# Designing an antibody against a bacterial MORN repeat protein

The binder covers a surface of a bacterial MORN repeat protein where β-strands expose aromatic side chains among charged residues and polar loops. All structures and binding outcomes here are computer predictions, not measurements.

Target: MPKPEPYTEYHKDGSVWAKGQKLDGVATGYWEWFRKDGTIMRSGTFENGEQVGEWTTYDKAGKVYKVTRMKRYKADRG

Starting antibody Fv: VH: EVQLVESGGGLVQPGRSLRLSCAASGFTFSRSYMNWVRQAPGKGLEWVSGIRARGSSTSYADSVQGRFTISRDNGKNSLYLQMNSLRAEDTALYFCAKSTMLIGFTYYFTVWGQGTMVTVSS VL: QSELTQPRSVSGSPGQSVTISCTGSSSDDDDDFISHWYQQHPGKAPKLLISGRNSKPSGVPDRFSGSKSGNTASLTISGLQAEDEADYYCQSYDFLEDEFVFGTGTDVTVL

In silico complex, binder last:
């Protein structure tokens, strides 16, 4: 059974920039992005490389600044 | 061949409306983040509006918020911009552009149309 | 709307290198600031040269390269050629405002 593989990418100083998982090289599942000081910048979920659900942007104090909701897709299928 | 073709530009008086269209081909339009970008004569590029995959979210530059409406018809592979209450400063070449996300962080434009000219003048 | 600052123009002779800067706001230090680059010849649509972390689309010559230090991104054209005479724009994305932000544009002249 294919399973998503963990994926981590780093800032030049070695601190975590992004972490999540990929399935066959395609972003999937829950992902987080971080500043060099470790505070979270963004989080959200991919399905087959597409943004889905709620995507959260955080301010420099790590507090929620904005949530962008990706609307349901079924009504768009033509 | 990936292609974007804009139409609907023209000369209009201030305060009037105009609707731009963009026909897309060669890619899965319904899954793409589509945008309008404009360029006033002799000036730089200015992003106007975007609509995410399947219409899941829309966004607008402050300069057009409340006057312009972006929409898409995924069955026709078409993107639209309804421009109301037009002003002289809206005069520009309007490009249709496909954007994509660099994994993890940001968006950029991968495909551009050739643009349709909108002139707002008395 | 936020703005990315570029020099109005740069020039160089064929074979020389030119560098175009693109400076973001102070809140866009190394952590947030990723710039993309576009070339636009007169009367033409823009064309992507470099995406973010220095990726180039197929067909973009090796002489185009990007780098970043702090809130400044740079495009370097090594071995300048006549066909490189064009306008160049940087672009970032502001996730707080859900906006694409373009630089002010740089006119590159080949002497």
């Amino acid at each position: 059974m294919p399973k998503p593989e963990p994926y981590t990418e780093y800032h030049k100083d070695g601190s975590v920039w992004a972490k999540g998982q990929k399935l066959d090289g395609v972003a999937t599942g829950y992902w987080e992005w971080f500043r060099k000081d470790g505070t979270i910048m963004r989080s959200g979920t991919f399905e087959n490389g597409e943004q889905v659900g709620e995507w959260t942007t955080y301010d420099k104090a790590g507090k929620v600044y904005k949530v962008t909701r990706m609307k349901r897709y079924k009504a768009d299928r033509g | 061949e990936v292609q974007l073709v804009e139409s609907g530009g023209g000369l209009v008086q201030p305060g009037r409306s105009l609707r731009l269209s963009c026909a897309a081909s060669g890619f899965t339009f319904s899954r793409s983040y589509m945008n309008w970008v404009r360029q006033a004569p002799g000036k730089g590029l200015e992003w106007v509006s975007g609509i995410r995959a399947r219409g899941s979210s829309t966004s607008y530059a402050d300069s057009v918020q409340g006057r312009f409406t972006i929409s898409r018809d995924n069955g026709k592979n078409s993107l639209y911009l309804q421009m109301n209450s037009l002003r002289a400063e809206d005069t520009a070449l309007y490009f249709c552009a496909k954007s994509t996300m660099l994994i993890g962080f940001t968006y950029y434009f991968t495909v551009w149309g050739q643009g349709t000219m909108v002139t707002v003048s008395s | 709307q936020s703005e990315l600052t570029q020099p109005r123009s740069v020039s160089g002779s064929p074979g020389q290198s030119v560098t175009i800067s693109c400076t973001g706001s102070s809140s866009d230090d190394d952590d947030d600031f990723i710039s993309h680059w576009y070339q636009q010849h007169p009367g033409k649509a823009p064309k992507l040269l470099i995406s973010g972390r220095n990726s180039k689309p197929s067909g973009v010559p090796d002489r185009f390269s990007g780098s970043k230090s702090g809130n400044t991104a740079s495009l370097t054209i090594s071995g300048l050629q006549a066909e490189d005479e064009a306008d160049y724009y940087c672009q970032s994305y502001d996730f707080l405002e859900d906006e694409f932000v373009f630089g002010t544009g740089t006119d590159v002249t080949v002497l």

H: and L: mark the heavy and light chains, each numbered sequentially; unprefixed residues are the target's.

Initially, CDR-H3 sets H:Met101 against Phe46, H:Ile103 against Ala27 and Trp31, and H:Phe105 against Arg42. The light chain forms salt bridges with Glu9, Lys36 and Lys66.

## Round 1

H:R52S with H:F105G gives a poorer predicted binder than the start. H:Arg52 normally hydrogen-bonds to Gln51 and rests on Met70, while H:Phe105 covers Arg42. Both side chains shrink, but the variant cannot be placed reliably, so its contacts are unknown.

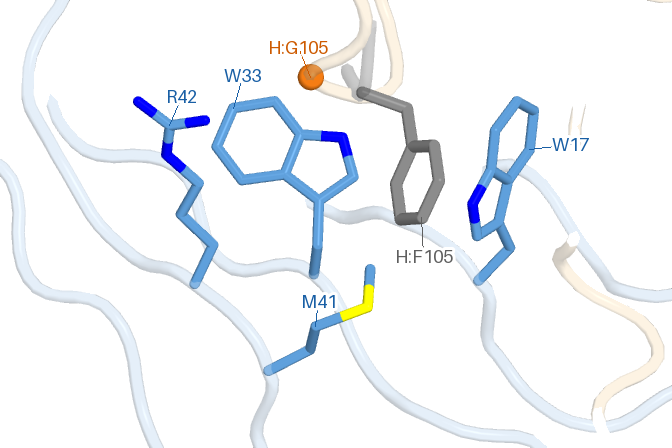
H:F105G near Trp33 and Arg42, with the old side chain gray, the new orange and target residues blue. Throughout, dashed lines are the polar contacts of just the one model drawn; some don't hold up in repeat predictions, and the text doesn't count them.

## Round 2

H:S57G plus L:R53Y is disfavored by the calculation. H:Ser57 only grazes Thr68 and Met70, whereas L:Arg53 pairs with Glu9. Losing that positive charge may matter, although the new pose is uncertain.

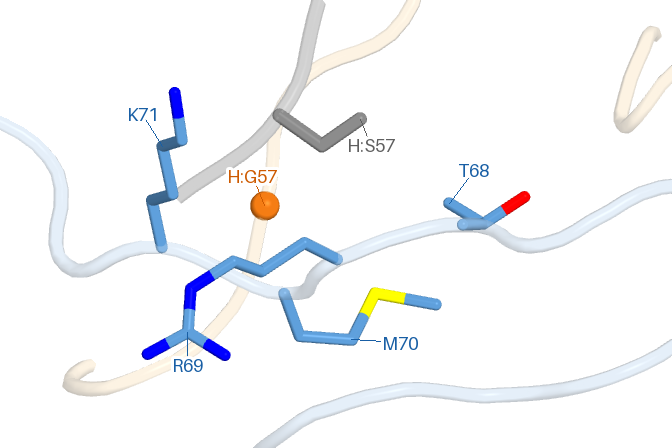
H:S57G beside Thr68 and Met70.

## Round 3

With H:G55M and H:F105E, predicted affinity is lower. Methionine adds bulk near Lys71, and glutamate replaces the ring lying on Arg42. An acid could in principle pair with that arginine, but no dependable pose supports this.

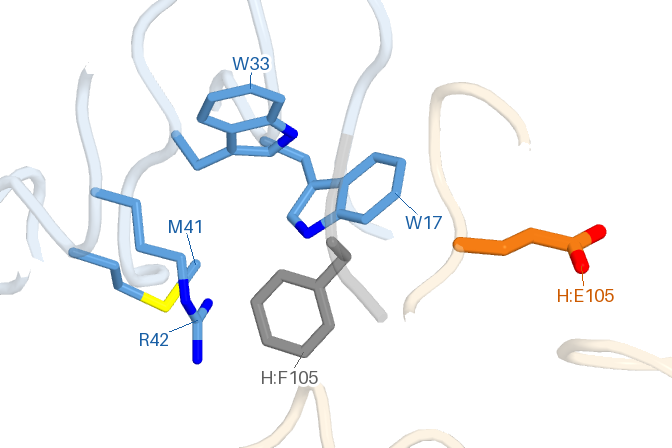
H:F105E near Trp33 and Arg42, laid onto the earlier design's pose.

## Round 4

H:M101Y, H:I103T, H:F105G and L:L96Y together are expected to enhance affinity greatly. All four pass into the running best.

H:Tyr101 extends the methionine's Phe46 contact to Trp33, Gln51 and Trp55, a broad ring suiting a largely aromatic patch. H:Thr103 keeps Trp31, exchanges Ala27 for Phe46 and hydrogen-bonds through its backbone to Trp33. H:Gly105 replaces ring packing with a backbone hydrogen bond to Arg42. L:Tyr96 retains the leucine's contacts with Thr57 and Tyr65, reaches Asp59, and adds hydrogen bonds to the Tyr58 backbone and, through its own backbone, to Lys66.

The antibody shifts, gaining a salt bridge from L:Asp29 to Arg35 and losing one from H:Arg54 to Glu50. No single mutation can take the credit: H:F105G also belongs to the disfavored pair in round 1.

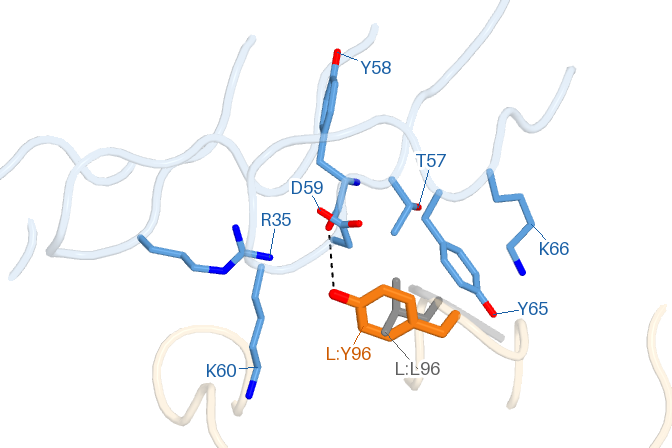
L:L96Y among Thr57, Tyr58, Asp59, Tyr65 and Lys66.

## Round 5

Combining H:G105L and L:D29I is predicted to impair binding severely. Leucine contacts Trp17, Trp33 and Arg42 in place of the glycine's hydrogen bond, and isoleucine gives up the Arg35 salt bridge. As the pose moves, H:Tyr101 leaves Trp33 and Trp55. New hydrophobic contacts can come at the expense of existing ones.

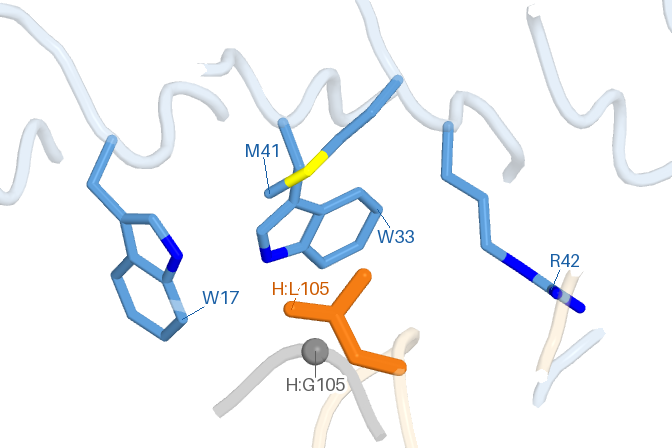
H:G105L with Trp17, Trp33 and Arg42.

## Round 6

The calculation strongly disfavors H:T103R, H:Y107N, L:D31N and L:I34L. Each original residue has a partner: H:Thr103 meets Trp31 and Trp33, H:Tyr107 bonds to Gln51, L:Asp31 pairs with Lys36, and L:Ile34 touches Trp17. Crowding by arginine and loss of the acid are plausible costs, but the variant's placement is unresolved.

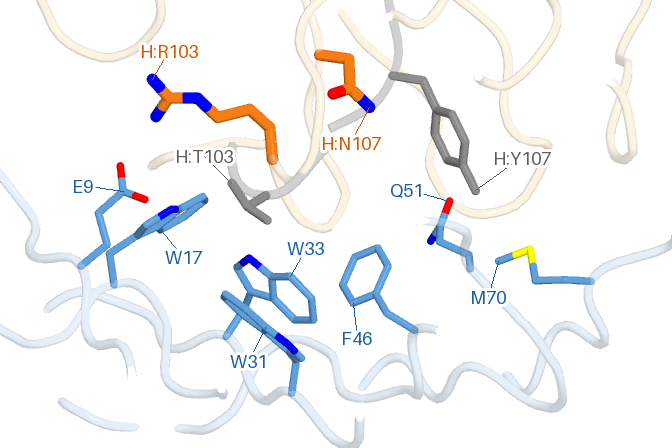
H:T103R and H:Y107N near Trp31, Trp33, Phe46 and Gln51.

## Round 7

H:Y101N, H:G104K, L:S27D and L:F95E yield a far poorer predicted binder. The rings facing the aromatic patch and Arg42 disappear, and lysine replaces a glycine close to Trp17 and Trp33. L:Ser27 has no lasting contact to lose. Without a trustworthy pose, lost packing is only a likely explanation.

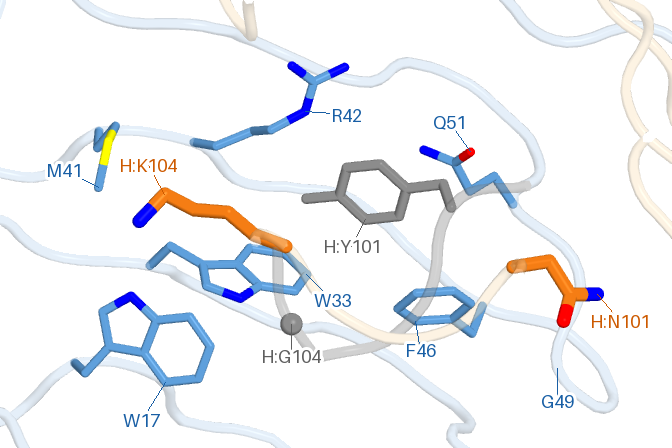
H:Y101N and H:G104K near Trp17, Trp33 and Phe46.

## Round 8

Predicted affinity is much lower with H:T103S, H:Y107F, L:D28I and L:D98S. H:Ser103 loses the threonine's hold on Trp31, Trp33 and Phe46. H:Phe107 still touches Gln51 but lacks the hydroxyl to bond with it. L:Ser98 turns the Lys66 salt bridge into a hydrogen bond, and L:Ile28 drops a faint Lys60 contact. Modest chemical changes may add up.

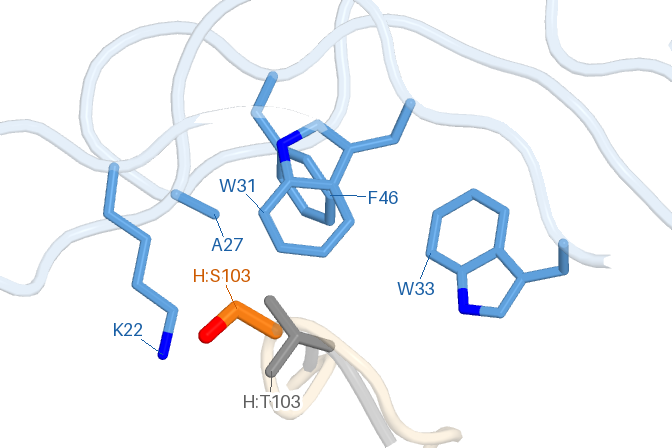
H:T103S with Ala27, Trp31, Trp33 and Phe46.

## Round 9

L:D32E with L:F95P is expected to reduce affinity sharply. The longer acid stays against Met41 but switches its salt bridge from Arg42 to Arg35. Proline loses the phenylalanine's packing against Arg42 and its backbone hydrogen bond to Lys66, perhaps by constraining CDR-L3. Elsewhere, H:Tyr101 and H:Thr103 lose their Trp33 interactions.

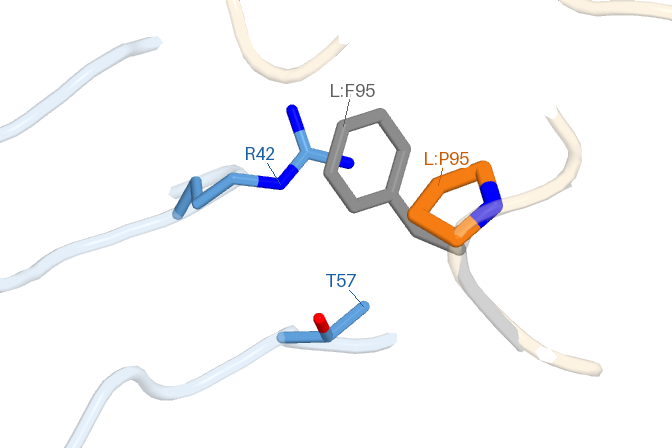
L:F95P beside Arg42 and Thr57.

## Round 10

H:Y101F with L:D32E makes a better predicted binder, and both mutations join the running best. Phenylalanine keeps Trp33, Phe46, Gln51 and Trp55, suggesting that this patch needs the ring but not the hydroxyl. L:Glu32 again trades Arg42 for Arg35, while H:Thr103 loses Phe46.

These contacts do not clearly explain the gain, and neither mutation is tested alone. Still, glutamate appears compatible with this interface, which casts suspicion on the proline in round 9.

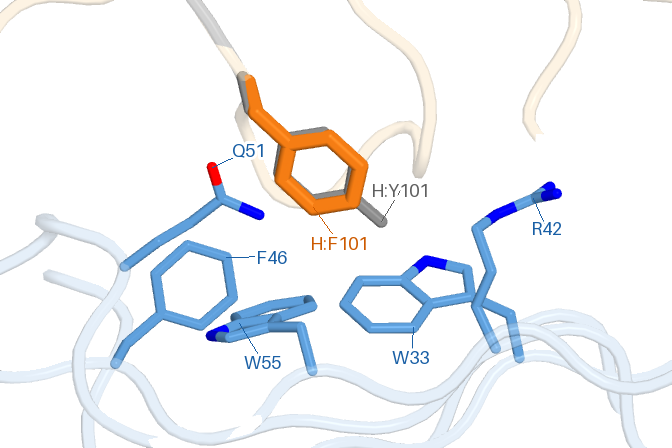
H:Y101F among Trp33, Phe46, Gln51 and Trp55.

## Round 11

Together, H:F101S, H:L102I, L:D28Q and L:R53V are predicted to impair binding greatly. Serine no longer reaches the aromatic patch. Valine forfeits the arginine's Glu9 salt bridge, its hydrogen bond to the Tyr10 backbone and its Trp17 packing. The pose shifts, and these losses probably outweigh the marginal contact changes at H:102 and L:28.

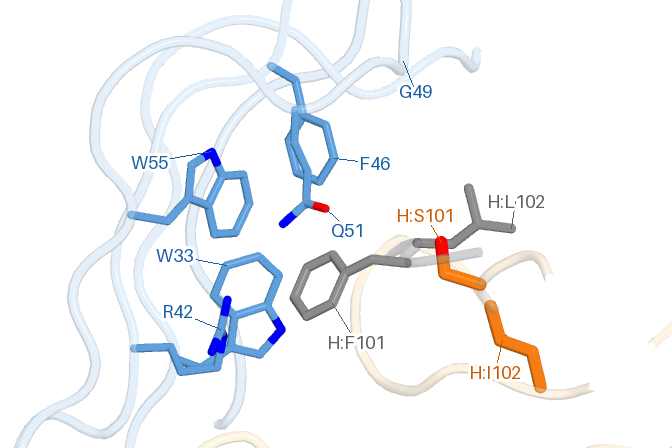
H:F101S and H:L102I near Trp33, Phe46 and Trp55.

## Round 12

The set H:R31V, L:D28W, L:R53K and L:F95E is heavily disfavored by the calculation. H:Arg31 and L:Asp28 make little or no contact beforehand. Lysine preserves the charge of L:Arg53 but not its flat, hydrogen-bonding guanidinium, and glutamate removes the ring on Arg42. The pose is too uncertain to apportion blame.

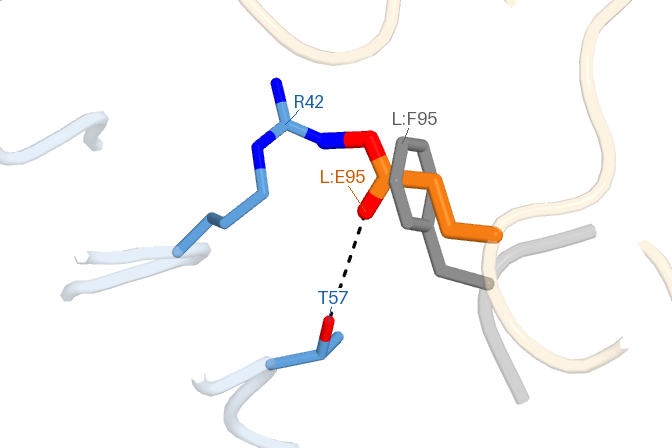
L:F95E beside Arg42 and Thr57.

## Round 13

With H:F101L, H:G104S, H:Y107F and L:Y96L, predicted affinity is far lower. H:Leu101 keeps Phe46 and Gln51 but misses both tryptophans, H:Phe107 loses the Gln51 hydrogen bond, and L:Leu96 gives up Tyr58 and Asp59. H:Ser104 gains a backbone hydrogen bond to Trp17, yet the shifted pose breaks the pairing of L:Arg53 with Glu9. Leucine seems to lack the reach of either ring.

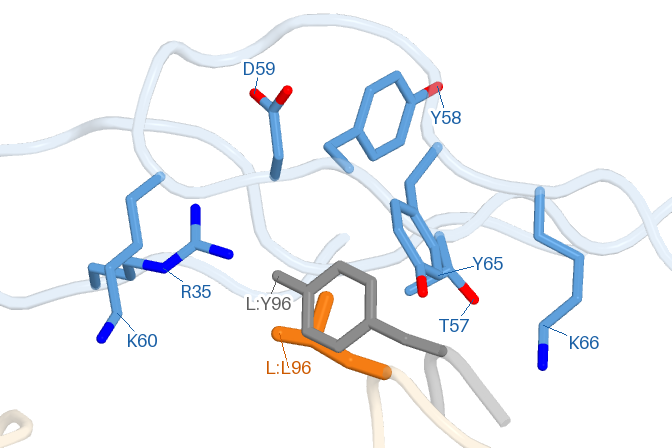
L:Y96L with Thr57, Tyr58, Asp59 and Tyr65.

## Round 14

H:F101Y plus L:F95M is a much poorer predicted binder. Methionine keeps Arg42 and Lys66 and even adds Met41 and Thr57. However, H:Tyr101 misses Trp33, and the hydrogen bonds from H:Gly105 to Arg42 and L:Tyr96 to Tyr58 vanish. Since tyrosine fits the patch in round 4, methionine may be unsettling its neighbors.

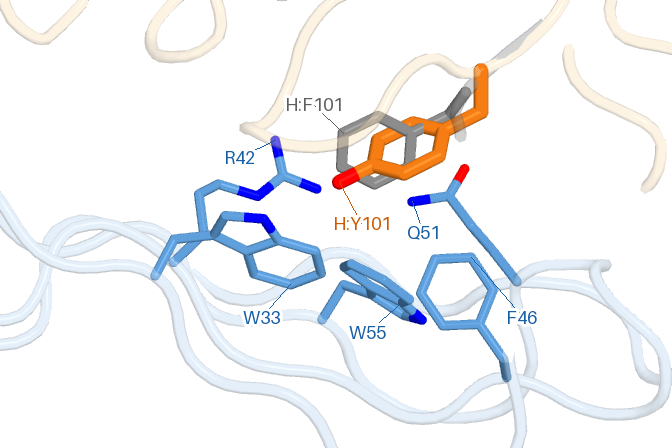
H:F101Y among Trp33, Phe46, Gln51 and Trp55.

## Round 15

H:R52S and L:F100Y are expected to reduce affinity. Serine loses the long arginine's contacts with Thr68 and Met70, the likelier cost because neither ring at L:100 steadily engages the target. A salt bridge gained between H:Arg31 and Glu50 apparently does not compensate.

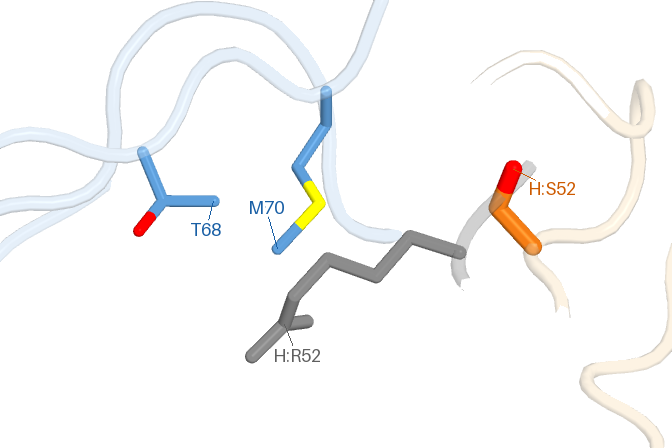
H:R52S beside Thr68 and Met70.

## Round 16

H:R52S, H:R54G, L:D28I and L:F95P are predicted to impair binding markedly. Serine again abandons Thr68 and Met70. Proline settles against Thr57, without the Arg42 packing or Lys66 hydrogen bond. H:Arg54 and L:Asp28 have little contact to surrender, so probably matter less.

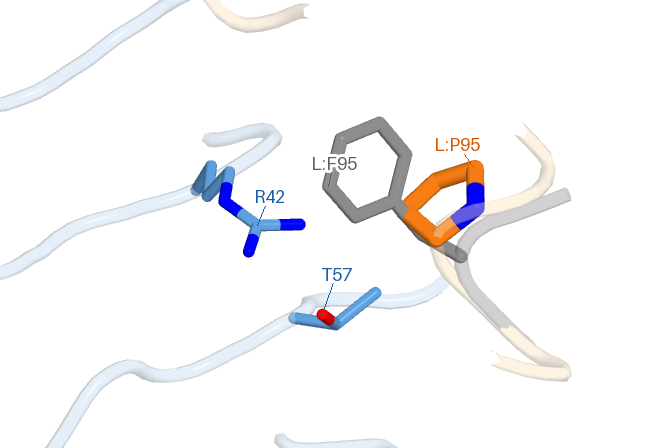
L:F95P with Arg42 and Thr57.

## What this target wants

The best design comes from round 10 and is a far better predicted binder than the start. It carries H:M101F, H:I103T, H:F105G, L:D32E and L:L96Y.

Final Fv: VH: EVQLVESGGGLVQPGRSLRLSCAASGFTFSRSYMNWVRQAPGKGLEWVSGIRARGSSTSYADSVQGRFTISRDNGKNSLYLQMNSLRAEDTALYFCAKSTFLTGGTYYFTVWGQGTMVTVSS VL: QSELTQPRSVSGSPGQSVTISCTGSSSDDDDEFISHWYQQHPGKAPKLLISGRNSKPSGVPDRFSGSKSGNTASLTISGLQAEDEADYYCQSYDFYEDEFVFGTGTDVTVL

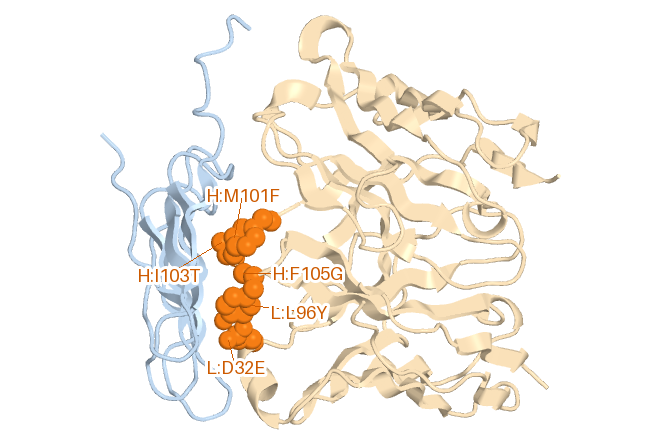
The final complex, with the target pale blue, the binder pale orange and side chains that differ from the start as orange spheres.

Because mutations always come in groups, preferences at single positions are inferences. In CDR-H3, the predictions favor an aromatic ring at H:101 spanning Trp33, Phe46 and Trp55, threonine at H:103 against Trp31, glycine at H:105 offering its backbone to Arg42, and tyrosine at H:107 bonding to Gln51.

In CDR-L3, they favor phenylalanine at L:95 against Arg42 and tyrosine at L:96 reaching Tyr58 and Asp59. Around these, acids at L:31, L:32 and L:98 face Lys36, Arg35 and Lys66, L:Arg53 pairs with Glu9, and H:Arg52 lies along Thr68 and Met70.

The predictions disfavor designs that swap the final interface rings for nonaromatic residues, put proline at L:95, restore bulk at H:105, shorten H:Arg52 or neutralize the light chain's salt bridges.